Changes to a minibinder against an Actinomycetes Nudix hydrolase domain-containing protein

The target was a Nudix hydrolase domain-containing protein from Actinomycetes.

Target sequence: MASGVLFTDGGDRVLLVEPSYKPQWEIPGGSVDENESPWATASRELAEELGMTRQPGRLLVVDHVLPQEPWTEAVVFVFDGGVLSQSEVDKLEFVDGEILSAGFYDIGQARKLLRDRLAGRVEAALSALQSGTTVLCEQGRPVG

Starting minibinder: SEARRRELDAVLRKTERTFRRPGGEELYRRISAAQDPLARRFLAGDEAGLDEFLAITRAFFAEHAPD

All structures and outcomes here were predicted by a model, and none was measured in an experiment.

1. Arg13→Lys, in the binder's first helix, was predicted to be neutral. Arginine formed a salt bridge with target Asp96, whereas lysine paired with target Glu48. Trading one acidic partner for another probably left little net difference, and the starting design remained the running best.

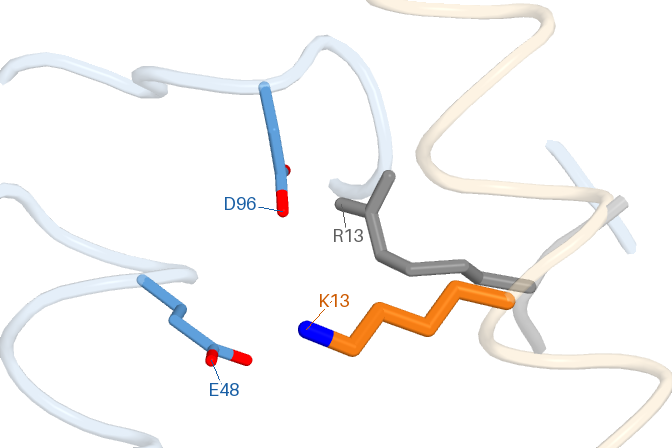
Arg13→Lys is shown with target Glu48 and Asp96, with the old side chain gray, the new one orange and the target's residues blue. Only one of the repeated predictions is pictured each time, with dashes for its possible hydrogen bonds; some don't hold up in repeat predictions, and the text doesn't count them.

2. Arg21→Lys, in the loop after the binder's first helix, left computed binding about the same and was not kept. Both side chains lay against target Trp71, plausibly because each offers an aromatic ring a long aliphatic stem with a positive tip.

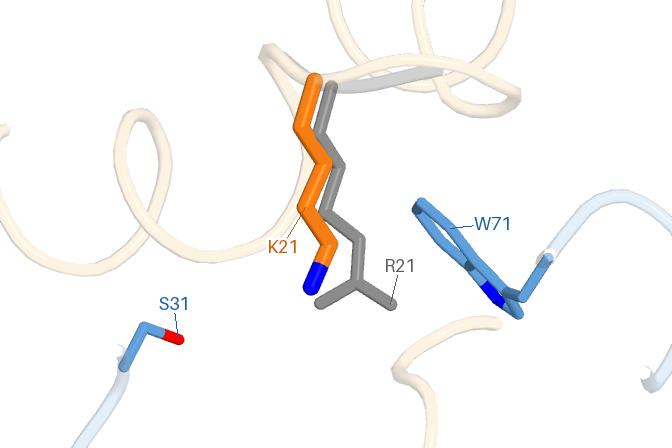
Arg21→Lys is shown with target Ser31 and Trp71.

3. Pro37→Arg, in the binder's second helix, was predicted to be tolerated. Neither residue touched the target consistently, so the added charge had no evident partner. Proline stayed.

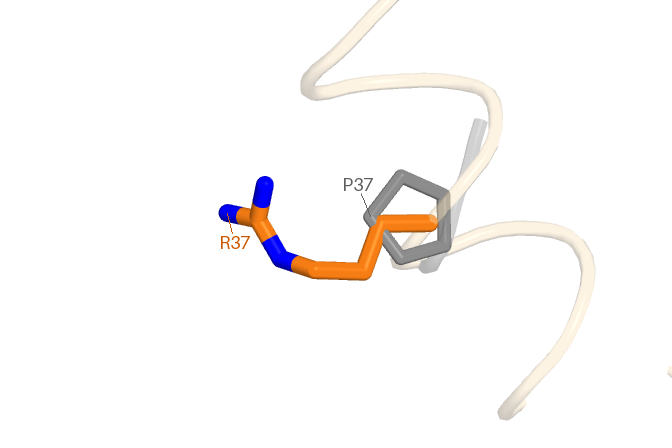
Pro37→Arg is shown, with no target residue near enough to draw.

4. With Ala65→Asp, in the binder's C-terminal tail, predicted binding was stronger. The backbone hydrogen bond to target Arg115 persisted, and the new carboxylate formed a salt bridge with target Lys22, although it also sat near the like charge of target Glu26. Binder Pro66 gained a backbone hydrogen bond to target Arg117, while binder Asp67 lost its salt bridge with Arg115. The gains apparently outweighed the costs, and this candidate became the running best.

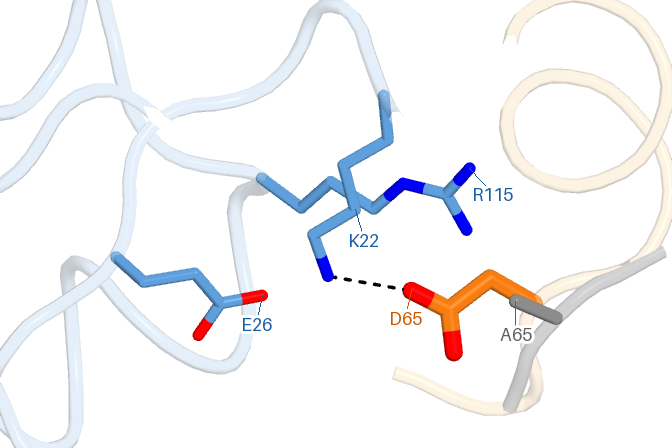
Ala65→Asp is shown with target Lys22, Glu26 and Arg115.

5. Arg40→Glu, a charge reversal in the binder's second helix, made no appreciable difference to computed binding. Neither side chain engaged the target reliably. Binder Asp67 picked up a salt bridge with target Arg121 without evident benefit, and the change was dropped.

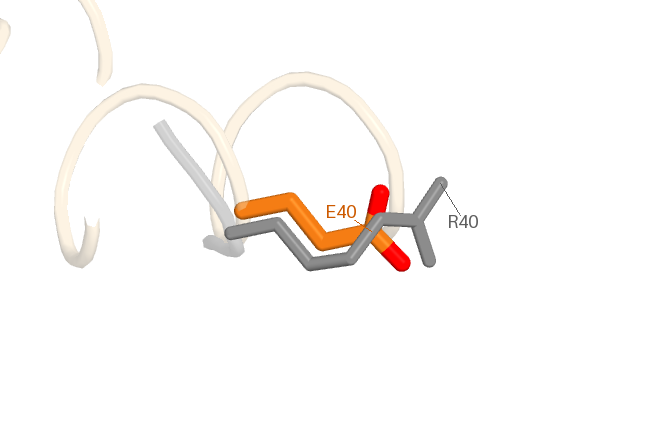
Arg40→Glu is shown, with no target residue within drawing range.

6. Ala3→Met, near the binder's N-terminus, was predicted to be neutral. Alanine had no lasting contact, and the longer methionine only grazed the target from Phe94 to Gly97, while binder Arg6 settled against target Asp96. Such glancing contact probably buried too little surface to matter, and alanine was retained.

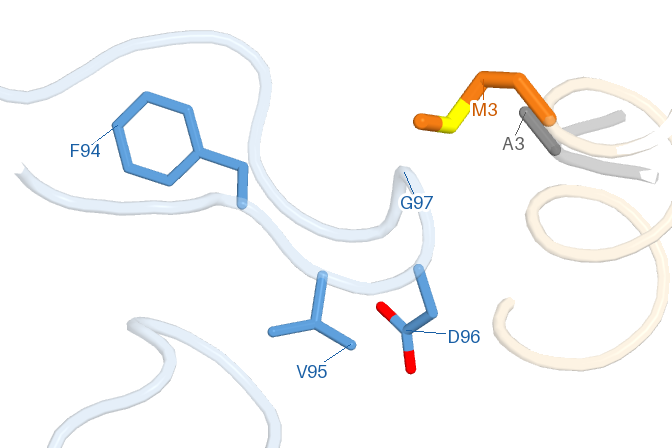
Ala3→Met is shown with target Phe94, Val95, Asp96 and Gly97.

7. Phe61→Leu, in the third helix, made the binder much less likely to bind, by the model. Leucine still rested against target Tyr21 and Lys22, but the backbone hydrogen bond from this position to target Arg115 disappeared. A broad, flat ring may fit against a tyrosine and a lysine stem in a way that a branched aliphatic group cannot. The running best kept phenylalanine.

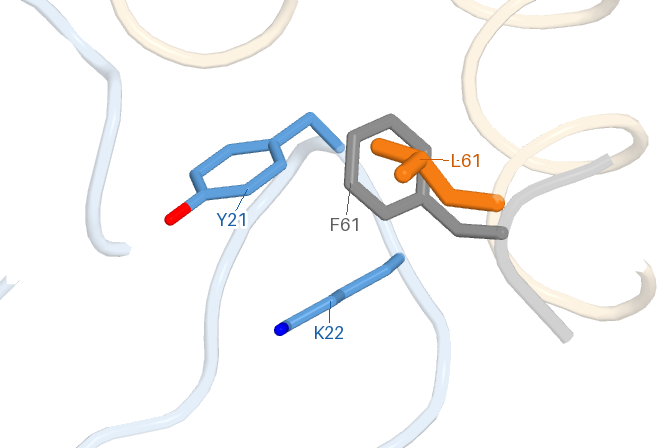
Phe61→Leu is shown with target Tyr21 and Lys22.

8. After Pro22→Gln, in the loop between the binder's first two helices, computed binding held level. Proline had skimmed target Pro70, Trp71 and Thr72, whereas glutamine sat more firmly against Thr72. In the binder's first helix, Ala10 met target Glu98, Lys14 formed a salt bridge with target Glu45, and Arg17 leaned on target Asp33. The extra contacts brought no clear advantage, and the change was not kept.

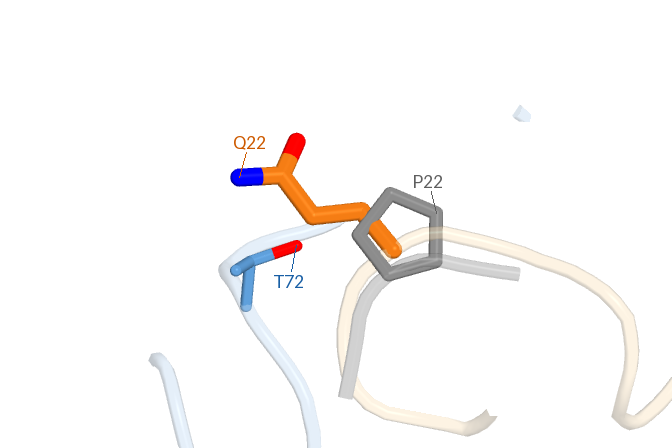
Pro22→Gln is shown with target Thr72.

9. Lys14→Met, in the binder's first helix, was predicted to be beneficial. In the running best, lysine lay against target Tyr21 and formed a salt bridge with target Glu49. Methionine gave up that bridge and fitted against both Tyr21 and target Glu98. Binder Ala10 shifted from target Asp96 to Gly97 and Glu98, binder Glu7 lost contact with Gly97, and binder Arg17 lost its salt bridge with target Asp33. A flexible nonpolar side chain may suit this spot because it covers the tyrosine without the cost of stripping water from a charge. The change was carried forward alongside Asp65.

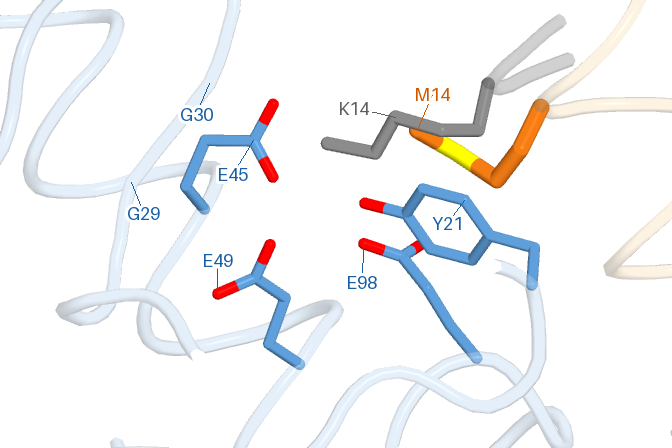
Lys14→Met is shown with target residues including Tyr21, Glu45, Glu49 and Glu98.

10. Pro22→His, in the binder's first loop, sent computed binding down. Proline now brushed only target Trp71, and histidine made similarly faint contact with target Pro70, Trp71 and Thr72. These contacts did not explain why histidine fared worse when glutamine had been tolerated on the earlier running best. Proline stayed.

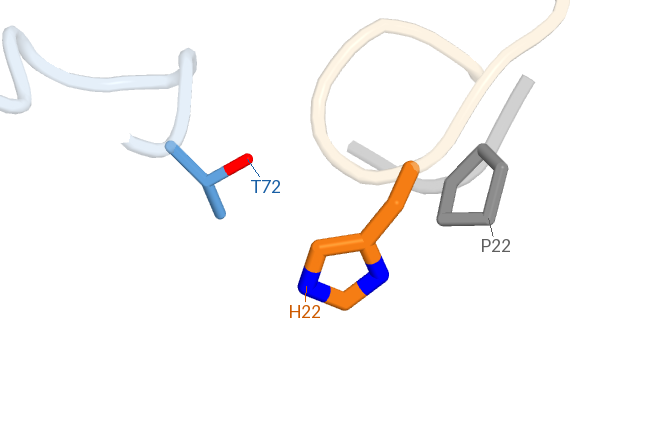
Pro22→His is shown with target Thr72.

11. Ala62→Ser, in the binder's third helix, was predicted to be tolerated. Serine preserved the contact with target Pro23 and the backbone hydrogen bond to target Arg115, and added a hydrogen bond to target Gln24. Binder Leu27 also reached target Pro70. The new bond may merely have replaced one to water, and the running best was unchanged.

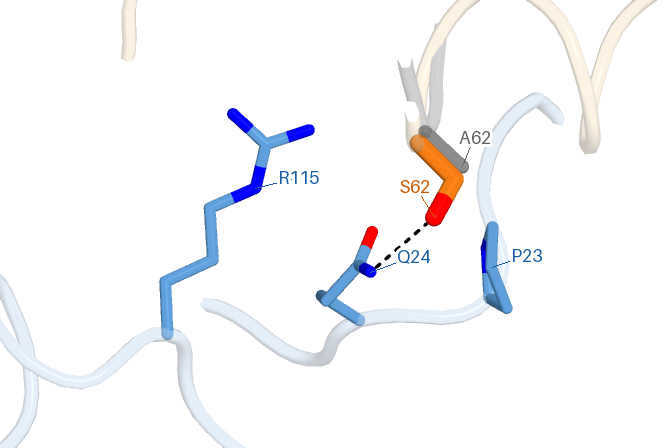
Ala62→Ser is shown with target Pro23, Gln24 and Arg115.

12. With Ala10→Asn, in the binder's first helix, predicted binding was far weaker. Alanine had nestled against target Gly97 and Glu98. Asparagine instead lay against target Asp96 and hydrogen-bonded to its backbone, while binder His64 lost its backbone hydrogen bond to target Trp71. The larger, polar side chain probably disturbed the close approach of the helix to this target loop. The candidate was discarded.

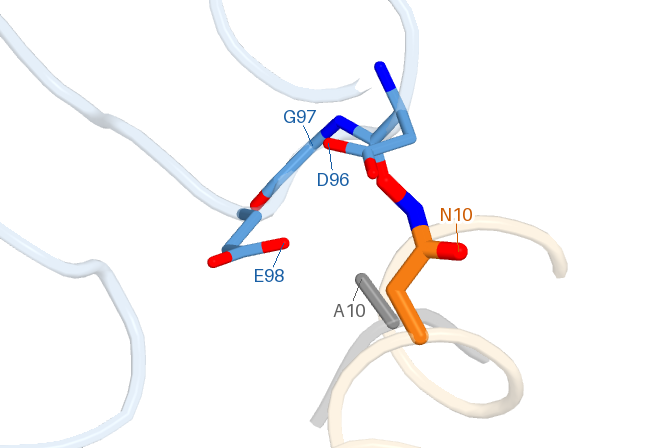
Ala10→Asn is shown with target Asp96, Gly97 and Glu98.

13. Asp65→Asn, in the binder's tail, was predicted to be deleterious. The amide kept the backbone hydrogen bond to target Arg115 but lost both the salt bridge with target Lys22 and the repulsion from target Glu26. Because the two side chains are close in size and shape, this comparison suggested that the charge itself mattered, with the attraction worth more than the repulsion. Aspartate was retained.

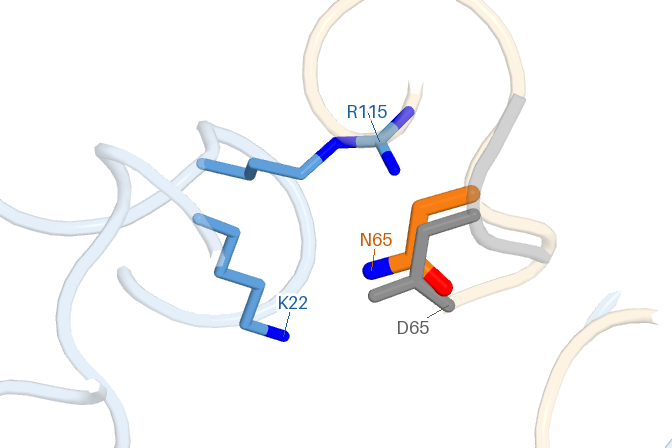
Asp65→Asn is shown with target Lys22 and Arg115.

14. Phe61→Asn, in the binder's third helix, lowered computed binding and was not adopted. Asparagine kept the contact with target Lys22 and the backbone hydrogen bond to target Arg115, but replaced packing against target Tyr21 with a hydrogen bond to its backbone. Binder Asp65 also no longer sat close to target Glu26. Neither adjustment appeared to make up for the missing ring.

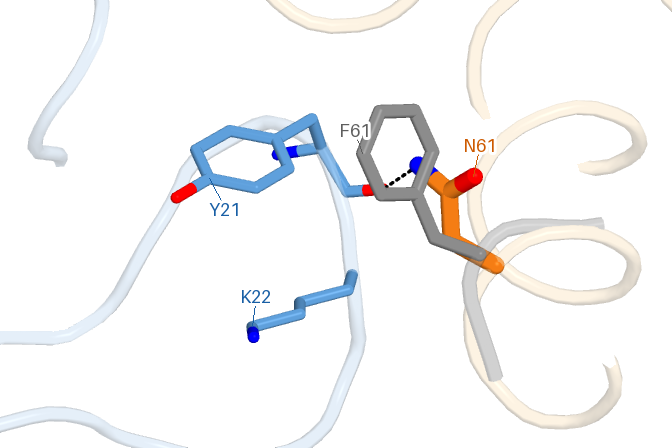
Phe61→Asn is shown with target Tyr21 and Lys22.

15. Phe61→Ile, at the same binder position, was predicted to be severely damaging. Isoleucine retained the contacts with target Tyr21, Lys22 and Arg115. Binder Arg13 gained a hydrogen bond to the backbone of target Asp96, and binder Arg17 a salt bridge with target Glu98, which binder Ala10 no longer touched. These shifts did not readily explain so large a loss. Since both aliphatic replacements cost more than asparagine, flat shape seemed to matter more than hydrophobicity alone. Phenylalanine stayed.

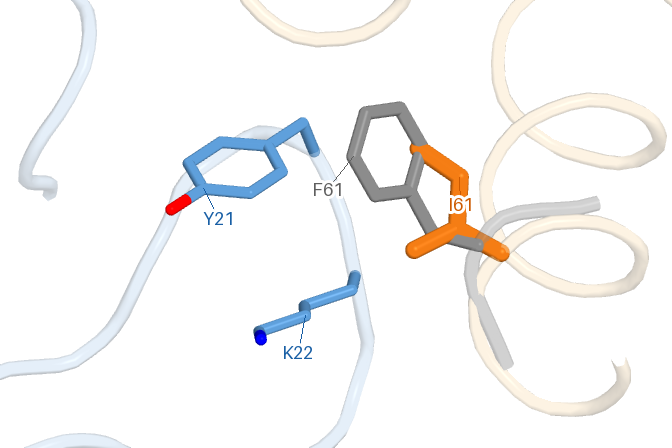
Phe61→Ile is shown with target Tyr21 and Lys22.

16. Arg17→His, in the first helix, left the binder about as likely to bind, by the model. Arginine had been near the like charge of target Arg44, whereas histidine hydrogen-bonded to target Ser31. The exchange looked chemically favorable, but both interactions may have been weak. It was not carried forward.

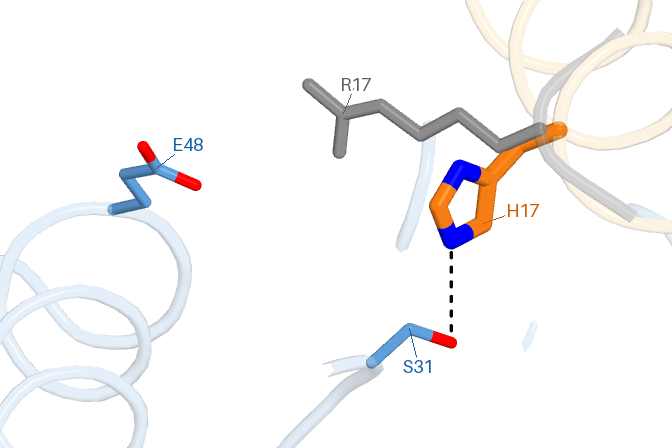
Arg17→His is shown with target Ser31 and Glu48.

17. Asp67→Tyr, at the binder's C-terminus, weakened predicted binding. Aspartate had made backbone hydrogen bonds to target Arg115 and Arg117. Tyrosine lost these and lay against target Ala2 and Val76, while binder Leu27 gained contact with target Pro70. A small acidic residue probably held the tail better beside the arginines, and aspartate was kept.

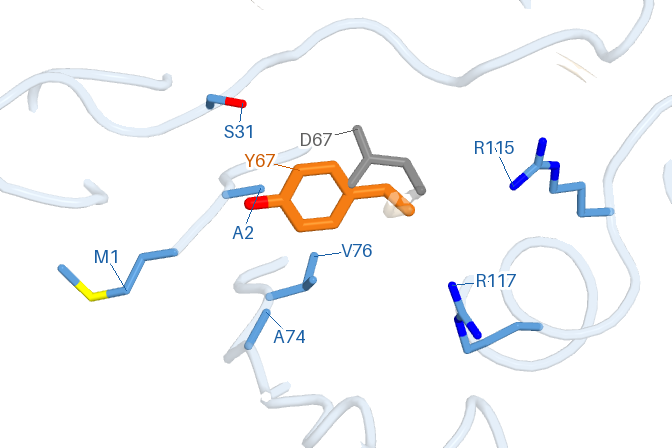
Asp67→Tyr is shown with target residues including Ala2, Val76, Arg115 and Arg117.

18. Leu27→Phe, in the binder's second helix, was predicted to be neutral. Leucine touched target Trp71, and the larger ring reached target Pro70 as well, but binder His64 lost its backbone hydrogen bond to Trp71. Gain and loss may have cancelled, and leucine remained.

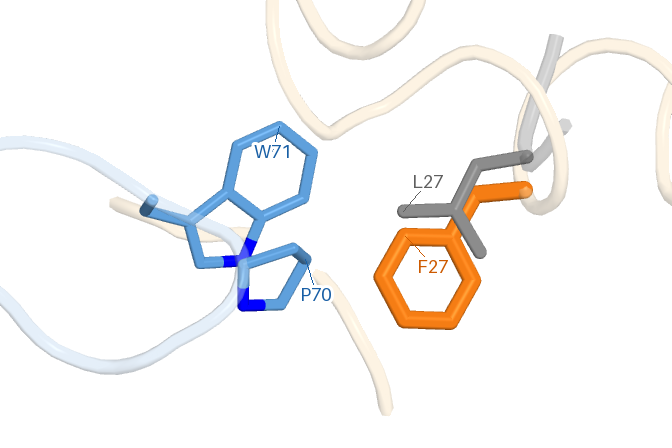
Leu27→Phe is shown with target Pro70 and Trp71.

19. With Glu7→Leu, in the binder's first helix, computed binding went up. Glutamate had rested against target Ser20, while leucine made only light contact with Ser20 and target Gly97. At the binder's other end, Asp67 gained packing against target Arg117. The contacts offered no clear explanation, although removing a negative charge near the target's acidic Asp96 and Glu98 may have helped. This candidate became the running best.

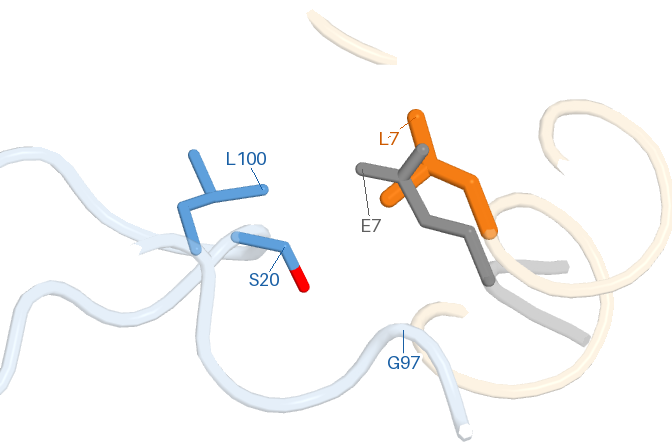
Glu7→Leu is shown with target Ser20, Gly97 and Leu100.

The best design overall combined Glu7→Leu, Lys14→Met and Ala65→Asp. By the model, it was far more likely to bind than the starting design, and its interface was predicted with confidence.

Final sequence: SEARRRLLDAVLRMTERTFRRPGGEELYRRISAAQDPLARRFLAGDEAGLDEFLAITRAFFAEHDPD

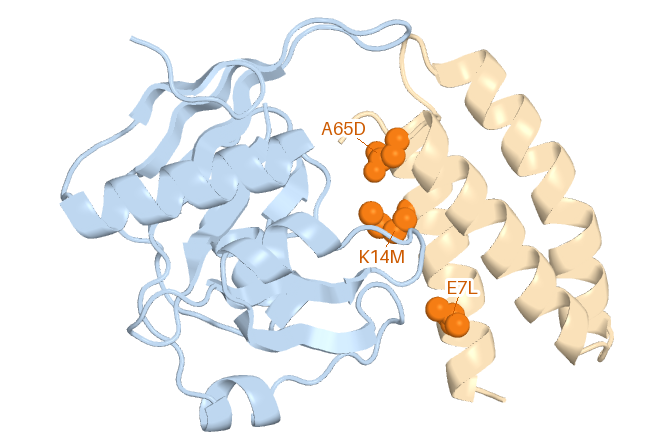
The final complex is shown with the target pale blue, the binder pale orange and the side chains from Glu7→Leu, Lys14→Met and Ala65→Asp as orange spheres.

Against this target, the predictions favored nonpolar cover for target Tyr21, supplied by binder Val11, Met14 and Phe61. Position 61 did best with its aromatic ring, and position 14 with methionine in place of lysine. Facing the target's acidic loop around Gly97, the binder fared better with a small alanine at position 10 and an uncharged leucine at position 7. In the binder's tail, acidic residues were preferred, with Asp65 beside target Lys22 and Asp67 beside target Arg115 and Arg117, supported by backbone hydrogen bonds to those arginines.

Target Trp71 was surrounded by binder Phe19, Arg21, Leu27 and Pro66, with lysine tolerated at 21 and phenylalanine at 27, and binder Arg58 lay along target Ser20 to Lys22. Binder positions 11, 19, 58 and 66 were never varied, so their roles rested on modelled contacts alone.

The predictions argued against leucine, isoleucine or asparagine at binder position 61, asparagine at 10 or 65, tyrosine at 67 and histidine at 22. Changing charges away from the interface brought no computed gain, and an extra hydrogen bond or a larger side chain was not enough in itself to strengthen predicted binding.